A binder for this site has to handle oil and charge together. The target, the ATP synthase epsilon chain from Candidatus Saccharibacteria, presents helices on which leucines and isoleucines lie among acidic and basic side chains. Covering the hydrophobic ones means accommodating their charged neighbours too.

Target sequence: MNLKLVTLGGIKLDEMVYSVTIPTIDGEISVLPSHEPLVTVARDGVITVRRTKETQEEEFFAISGGVVEIDQTGVRILVDEADHGDDIIEAETQAALERAIAARDNADDQIEREKAKQLIDRHLVRLKVADLQRHKRRR

Starting binder, a 114-residue nanobody: QVQLVESGGGLVQAEGSLRLSCLVSGDDDDLLLTGWYRQAPGKQREFVARIFSDGGTGYADSVRGRFTISKDNSKKTLYLQMGSLQPEDTAVYYCRLIPYSKYWGQGTQVTVSS

In silico complex, binder last:
């Protein structure tokens, strides 16, 4: 099936895949070929892509929420932000998480505090993807 | 409210091993990311290892392959198994619950002699 992952900055992935697992407001869903048509809301979290049925090889994306559209040809995912696992540098992401926590703890007003909380959440998802990417290589 | 008690530190010779423990008490939160940090004299506190609630782990490059983080949910205890210890590993080690960045434990001193 076709998987198209799109952000405001452009297309992150547009390829044939075997399956995709997506975090949604109603829970995590796994989409295979012939999945019934569905439109739902994506949550912040990890998208897992399998390119073939024959391998355990998985590909991970960190996303900020958006919309998932499933039809007979495939899946289209429209999100605010998406990071491919290969593009996440764990040490830099860990440092960014620590800065975001410090910013939340030192925030003077509610707007700054909420902004820092969103950064914390985003970096936690990015760290999870980095962890998954590393464990993939060790299999 | 959550409390953290570190233990297992001490004096050990180079190439030795230690196992640190962190007992977590208070409210459980399956969204917690837990980990170990350390601070050597005159240095900034640095990340050592983390473990997600689902068991996924991450390590600083300086300890990868020598240290193992683990968690026993039945005992509410976080562990750091430290092997092949070197004098550079000398520091106060802290456990931490994320996102609760305000909860630093008291720390446990690890001293590695040459």
């Amino acid at each position: 099936m076709n998987l198209k992952l799109v952000t405001l900055g452009g297309i992150k992935l547009d390829e044939m895949v075997y399956s995709v697992t997506i975090p949604t407001i109603d829970g995590e869903i796994s989409v295979l070929p012939s999945h019934e048509p569905l439109v739902t809301v994506a949550r912040d979290g990890v998208i897992t892509v399998r390119r073939t049925k024959e391998t355990q090889e998985e590909e991970f994306f960190a996303i900020s929420g958006g919309v998932v559209e499933i039809d007979q040809t495939g899946v289209r995912i429209l999100v605010d932000e998406a990071d491919h696992g290969d593009d996440i540098i764990e040490a830099e992401t860990q440092a960014a998480l620590e800065r975001a926590i410090a910013a939340r703890d030192n925030a003077d007003d509610q707007i700054e505090r909420e902004k820092a909380k969103q950064l914390i959440d985003r970096h936690l998802v990015r760290l999870k993807v980095a962890d998954l990417q590393r464990h993939k290589r060790r299999r | 409210q959550v409390q953290l008690v570190e233990s297992g530190g001490g004096l050990v010779q180079a190439e030795g091993s230690l196992r640190l423990s962190c007992l977590v008490s208070g409210d459980d939160d399956d969204l917690l990311l837990t980990g170990w940090y350390r601070q050597a004299p005159g240095k900034q506190r640095e990340f050592v290892a983390r473990i997600f609630s689902d068991g996924g782990t991450g390590y600083a490059d300086s300890v990868r392959g020598r240290f193992t983080i683990s968690k026993d949910n039945s005992k509410k205890t976080l562990y750091l198994q430290m092997g092949s210890l070197q004098p550079e590993d000398t520091a106060v080690y802290y456990c931490r619950l994320i996102p609760y960045s305000k909860y630093w434990g008291q720390g446990t001193q690890v001293t590695v002699s040459s």

All structures and binding outcomes here are computed predictions, not measurements. Residues are numbered sequentially along each chain, without an antibody numbering scheme. Each variant mutates the baseline, meaning the best binder so far, and is compared with it.

## Thr57Ser

Q: Does Thr57Ser help or hurt predicted binding?

A: Neither. This CDR2 residue hydrogen-bonds to target Arg134 through a backbone contact, which serine keeps. Threonine's extra methyl group seems dispensable, and the baseline stays as it is.

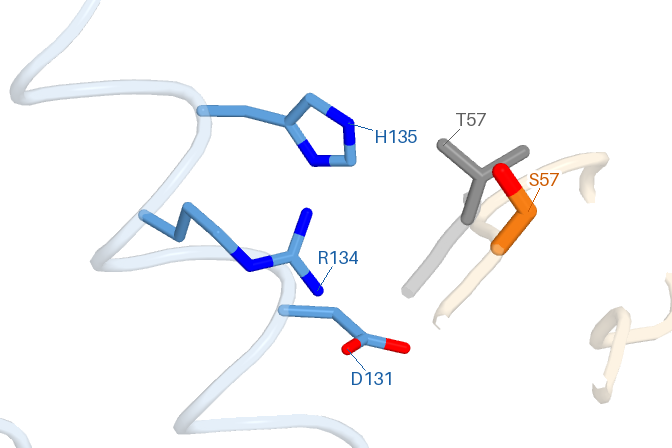
Thr57Ser, with the old side chain gray, the new one orange, and target Asp131, Arg134 and His135 blue. Throughout, dashed lines are the polar contacts of just the one model drawn; the description keeps to bonds found in a majority of the models.

## Asp54Val

Q: Does Asp54Val make the modelled complex less stable?

A: Yes, it does. Asp54 in CDR2 forms a salt bridge with target Lys128, which valine cannot do, and the variant has no reliable placement on the target. The lost charge pair is the likely cause, and Asp54 stays.

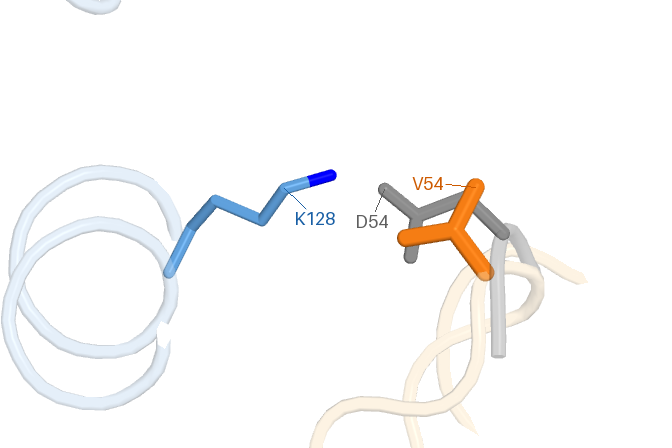
Asp54Val beside target Lys128.

## Gly56Tyr

Q: Is Gly56Tyr favourable or unfavourable for predicted binding?

A: It looks neutral. Gly56 in CDR2 only grazes target Asp131, whereas tyrosine hydrogen-bonds to it and rests against target Lys128, Asp131 and Leu132. But the binder shifts, and its framework residues Tyr37 and Phe47 lose contact with target Glu98 and Gln94, respectively. Gains and losses may cancel, and the mutation is not kept.

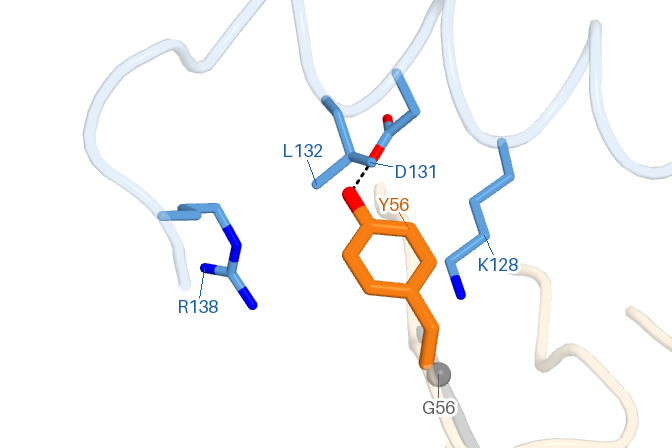
Gly56Tyr with target Lys128, Asp131, Leu132 and Arg138, the old binder overlaid on the new pose.

## Leu32Asp

Q: True or false: Leu32Asp changes predicted binding very little.

A: False; it improves. Neither residue at this CDR1 position makes a lasting target contact, but the binder's Pro99 now settles against target Ile101 and Leu124. The effect appears indirect, and the contacts do not reveal how it arises. Leu32Asp joins the baseline.

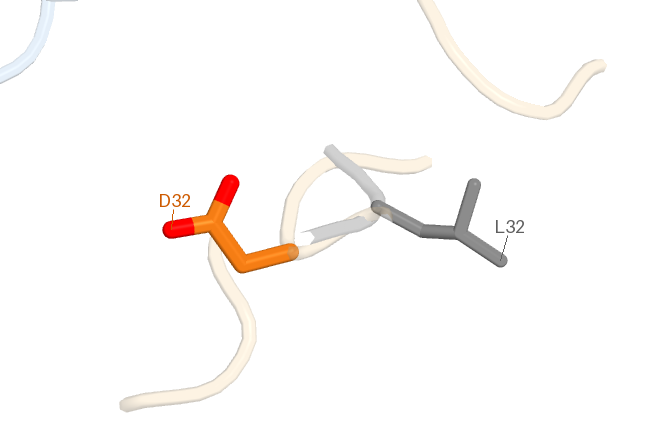
Leu32Asp, with no target residue near enough to draw.

## Arg96Phe + Pro99Ile

Q: Should I prioritize Arg96Phe + Pro99Ile when choosing binders to make?

A: No, predicted binding falls sharply. In CDR3, Arg96 forms a salt bridge with target Glu98, while Pro99 lies against target Ile101, Ile120 and Leu124 and makes a backbone hydrogen bond to target Arg104. The variant cannot be placed with confidence and is dropped. It removes both a charge and a ring that restrains the loop, so the blame cannot be assigned to either.

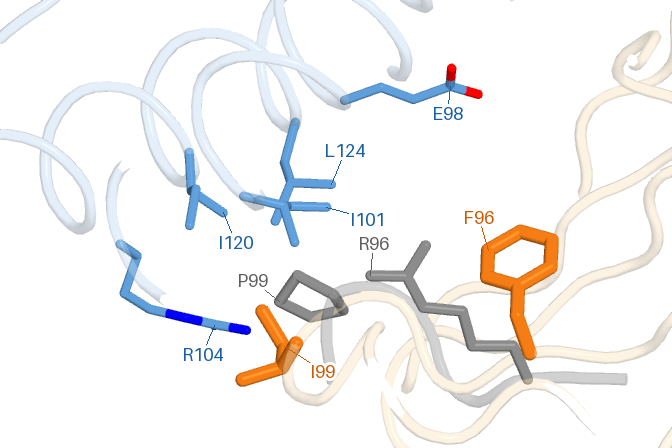
Arg96Phe + Pro99Ile with target Glu98, Ile101, Arg104, Ile120 and Leu124.

## Arg50Lys

Q: A basic question, but what does Arg50Lys do to predicted affinity?

A: It reduces it greatly. Arg50 in CDR2 pairs with target Glu90, hydrogen-bonds to target Gln94 and leans on target Leu127. Lysine keeps the charge, yet no dependable pose emerges. Arginine's flat guanidinium group can donate hydrogen bonds to several partners at once, and that geometry probably matters here. Arg50 stays.

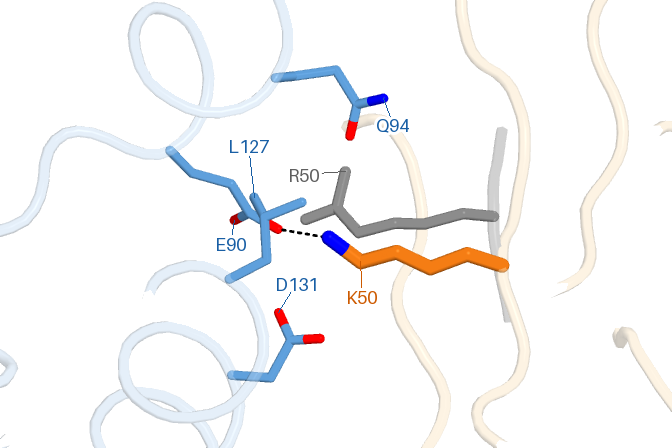
Arg50Lys with target Glu90, Gln94, Leu127 and Asp131.

## Phe52Val

Q: Does Phe52Val help or hurt?

A: It hurts predicted binding. The ring of Phe52 in CDR2 covers target Leu127, Lys128 and Asp131. Valine is hydrophobic too, but probably too short to span that stretch of helix. The binder's position becomes uncertain, and the baseline stands.

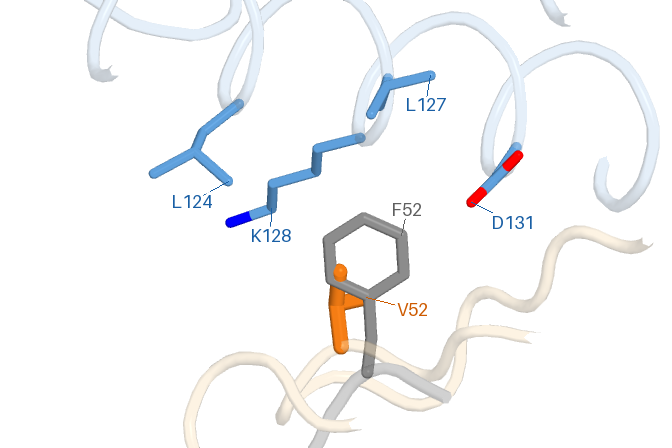
Phe52Val with target Leu124, Leu127, Lys128 and Asp131.

## Phe52Pro + Gly58Asp

Q: Does Phe52Pro + Gly58Asp make the association less stable?

A: Yes, it is predicted to be far less stable. CDR2 loses its aromatic contact with the helix, and an acid replaces a glycine that brushes target Glu90 and Arg134. No convincing pose remains. Lost packing, backbone strain or repulsion from Glu90 could each contribute, and neither mutation is kept.

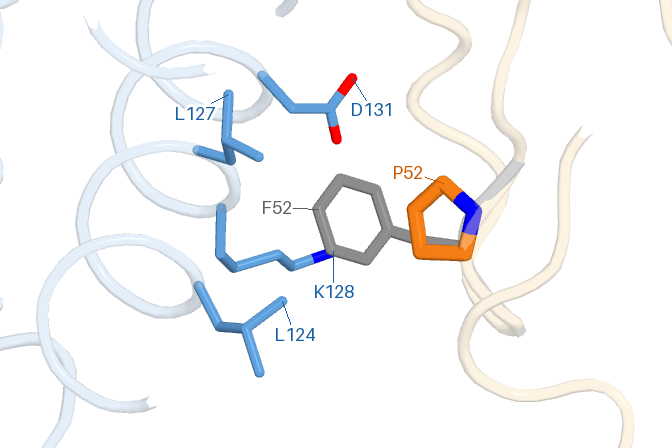
Phe52Pro with target Leu124, Leu127, Lys128 and Asp131, the variant overlaid on the earlier pose.

## Gly58Tyr

Q: Is Gly58Tyr favourable or unfavourable for binding?

A: Strongly unfavourable, by prediction. Gly58 makes only glancing contact with target Glu90 and Arg134, yet with tyrosine there the binder has no clear placement. Glycine may leave room for the surfaces to meet, or permit a backbone shape the binder needs. It stays.

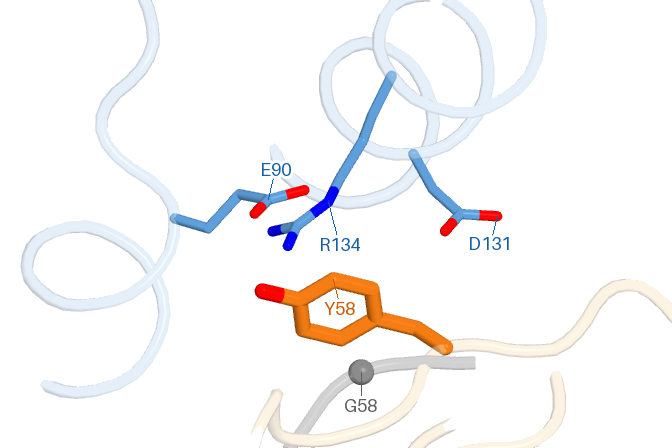
Gly58Tyr with target Glu90, Asp131 and Arg134.

## Arg96Glu

Q: True or false: Arg96Glu makes little difference to predicted binding.

A: False; it deteriorates. Arginine pairs with target Glu98 and touches target Ile101, while glutamate holds no consistent contact. Putting an acid near Glu98 plausibly introduces repulsion, and the mutation is discarded.

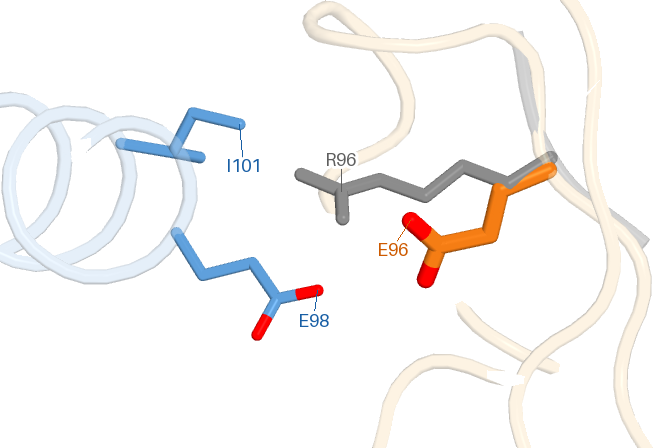
Arg96Glu with target Glu98 and Ile101.

## Phe52Trp

Q: Should Phe52Trp be a priority to make?

A: Yes, predicted binding rises by a large margin. Tryptophan keeps phenylalanine's contacts, reaches target Leu124 and hydrogen-bonds to target Asp131. A larger ring carrying an NH donor seems well suited to leucines bordered by an acid.

Elsewhere, binder Arg50 gains a salt bridge to target Asp131 and binder Arg64 gains one to target Glu90, although binder Thr57 loses its hydrogen bond to target Arg134. Phe52Trp joins the baseline.

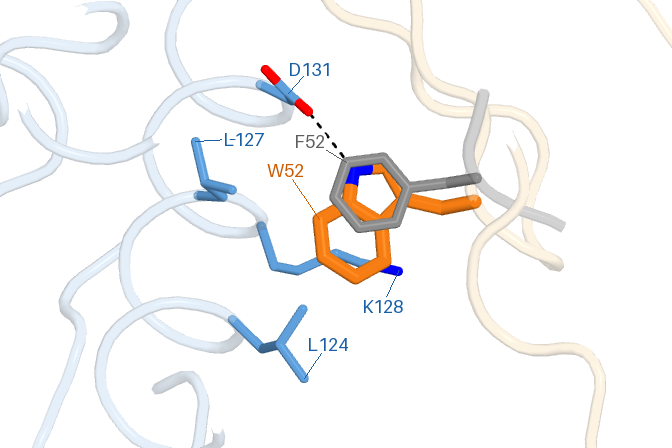
Phe52Trp with target Leu124, Leu127, Lys128 and Asp131.

## Arg50Phe + Gly58Ser

Q: Simply put, what does Arg50Phe + Gly58Ser do to predicted affinity?

A: It cuts it steeply. Phenylalanine cannot reproduce Arg50's salt bridges to target Glu90 and Asp131, and serine adds a side chain where Gly58 skims the same acids. The variant lacks a trustworthy pose and is dropped. Both positions have been sensitive on their own, so either mutation could be responsible.

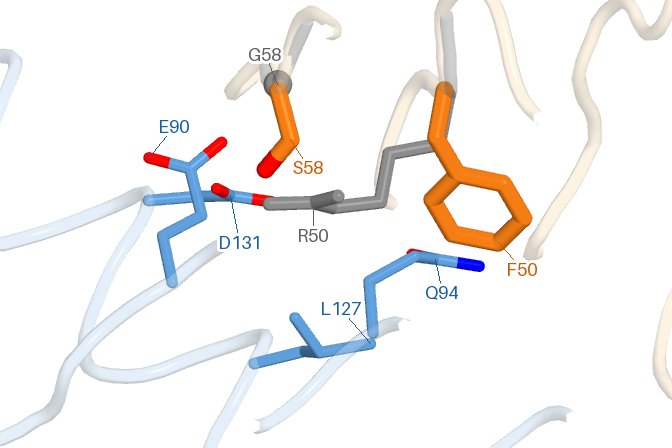
Arg50Phe + Gly58Ser with target Glu90, Gln94, Leu127 and Asp131, the variant overlaid on the earlier pose.

## Ser53Leu

Q: Is Ser53Leu expected to help or hurt binding?

A: Neither. Although position 53 sits between two CDR2 residues that engage the target, neither serine nor leucine does so steadily. The added hydrophobic surface apparently finds no partner, and the baseline is unchanged.

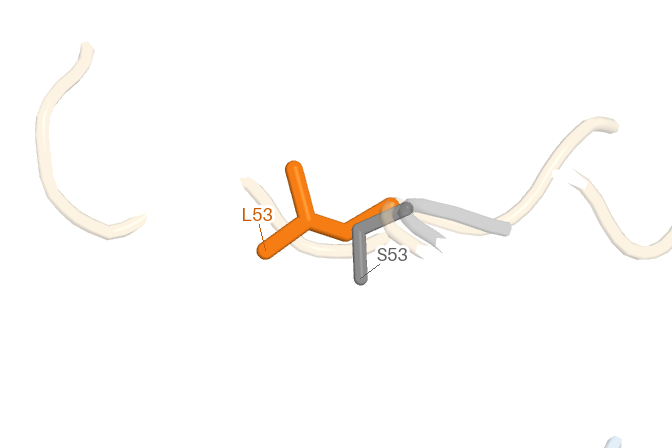
Ser53Leu, with no target residue close enough to show.

## Thr34Met + Gly56Val

Q: Does Thr34Met + Gly56Val destabilize the modelled complex?

A: No, it becomes more stable. Val56 sits against target Asp131 and Leu132, where the baseline's glycine has no regular contact, and binder Tyr37 gains a hydrogen bond to target Gln94. Position 34 in CDR1 has no persistent target contact before or after. Valine offers the more visible explanation, but methionine could act from within the binder. Both mutations are carried forward.

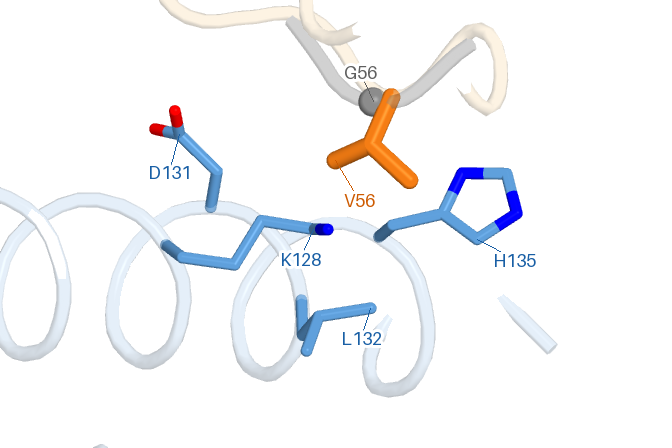
Gly56Val with target Lys128, Asp131, Leu132 and His135.

## Ile98Val

Q: Is Ile98Val favourable or unfavourable?

A: Neither; the prediction is neutral. Ile98 in CDR3 lightly touches target Leu97 and Leu124, and valine does the same while also brushing target Ile101. Such faint contacts probably contribute little either way. Ile98 stays.

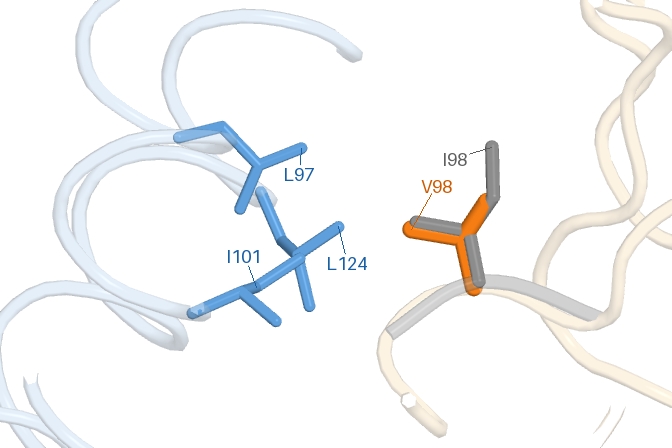
Ile98Val with target Leu97, Ile101 and Leu124.

## Arg50Ala + Ser101Tyr

Q: True or false: Arg50Ala + Ser101Tyr hardly changes predicted binding.

A: False; it deteriorates badly. Alanine cannot make Arg50's polar links to target Glu90, Gln94 and Asp131, and tyrosine adds bulk in CDR3 where Ser101 just reaches target Arg104 and Asp105. The variant cannot be reliably positioned and is set aside. Given the lysine result, losing arginine is the likelier cause, though Ser101Tyr is not tested alone.

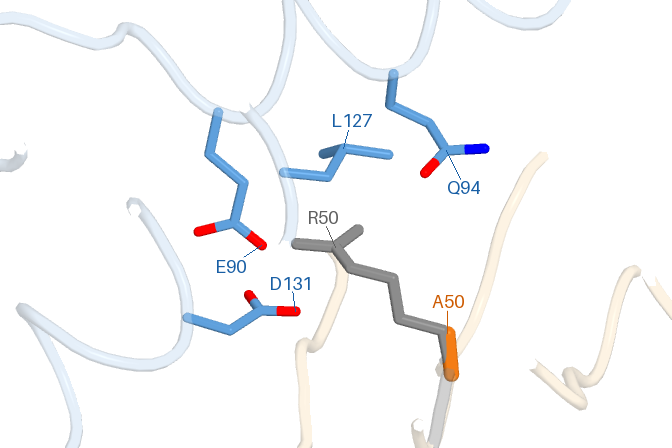
Arg50Ala with target Glu90, Gln94, Leu127 and Asp131, the variant overlaid on the earlier pose.

## Arg96Asn

Q: Should I move Arg96Asn up the list of binders to make?

A: There is no particular reason to, as predicted binding is about the same. Asparagine gives up the salt bridge to target Glu98 with no steady replacement, and binder Tyr37 loses its hydrogen bond to target Gln94. The bridge thus seems dispensable, which suggests that Arg96Glu suffers mainly from its negative charge. The baseline keeps Arg96.

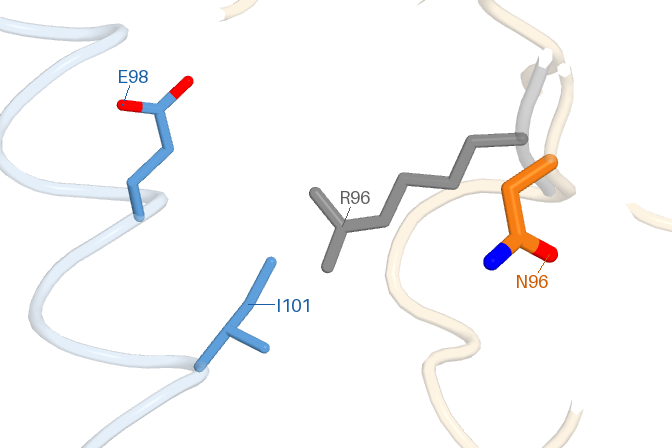
Arg96Asn with target Glu98 and Ile101.

## What the predictions favour

The best design carries Leu32Asp + Thr34Met + Phe52Trp + Gly56Val. It is predicted to bind far better than the starting nanobody, with a confidently modelled interface.

Final sequence: QVQLVESGGGLVQAEGSLRLSCLVSGDDDDLDLMGWYRQAPGKQREFVARIWSDGVTGYADSVRGRFTISKDNSKKTLYLQMGSLQPEDTAVYYCRLIPYSKYWGQGTQVTVSS

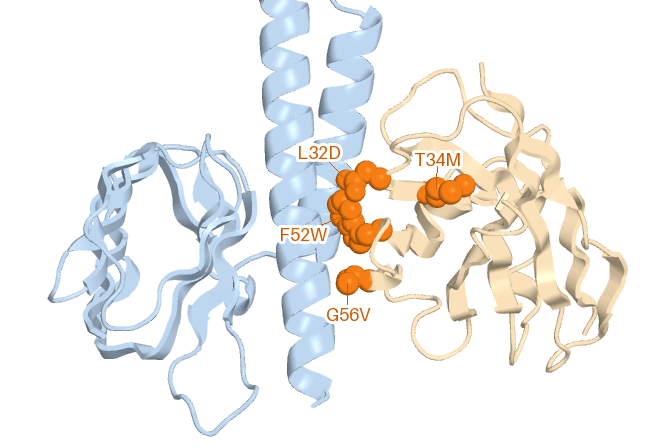
The final complex, with the target pale blue, the binder pale orange and the side chains that differ from the start as orange spheres.

The predictions favour an interface centred on the binder's CDR2. Position 50 calls for arginine, which links target Glu90, Gln94 and Asp131. Position 52 prefers a large aromatic residue, with tryptophan the best of those tried, covering target Leu124 and Leu127 while hydrogen-bonding to Asp131. Aspartate is favoured at 54, opposite target Lys128, and glycine at 58.

Around this centre, framework Tyr37, Phe47 and Arg64 engage target Glu98, Gln94 and Glu90, and binder Pro99 covers the hydrophobic patch of target Ile101, Ile120 and Leu124. The predictions also favour aspartate at binder position 32, and valine at 56 together with methionine at 34. Positions 53, 57 and 98 tolerate the substitutions tried.

The changes to avoid, by these predictions, are replacing Arg50 even with lysine, shrinking the ring at 52, trading the acid at 54 for a hydrophobic residue, adding bulk at 58, and placing a negative charge at 96 beside target Glu98.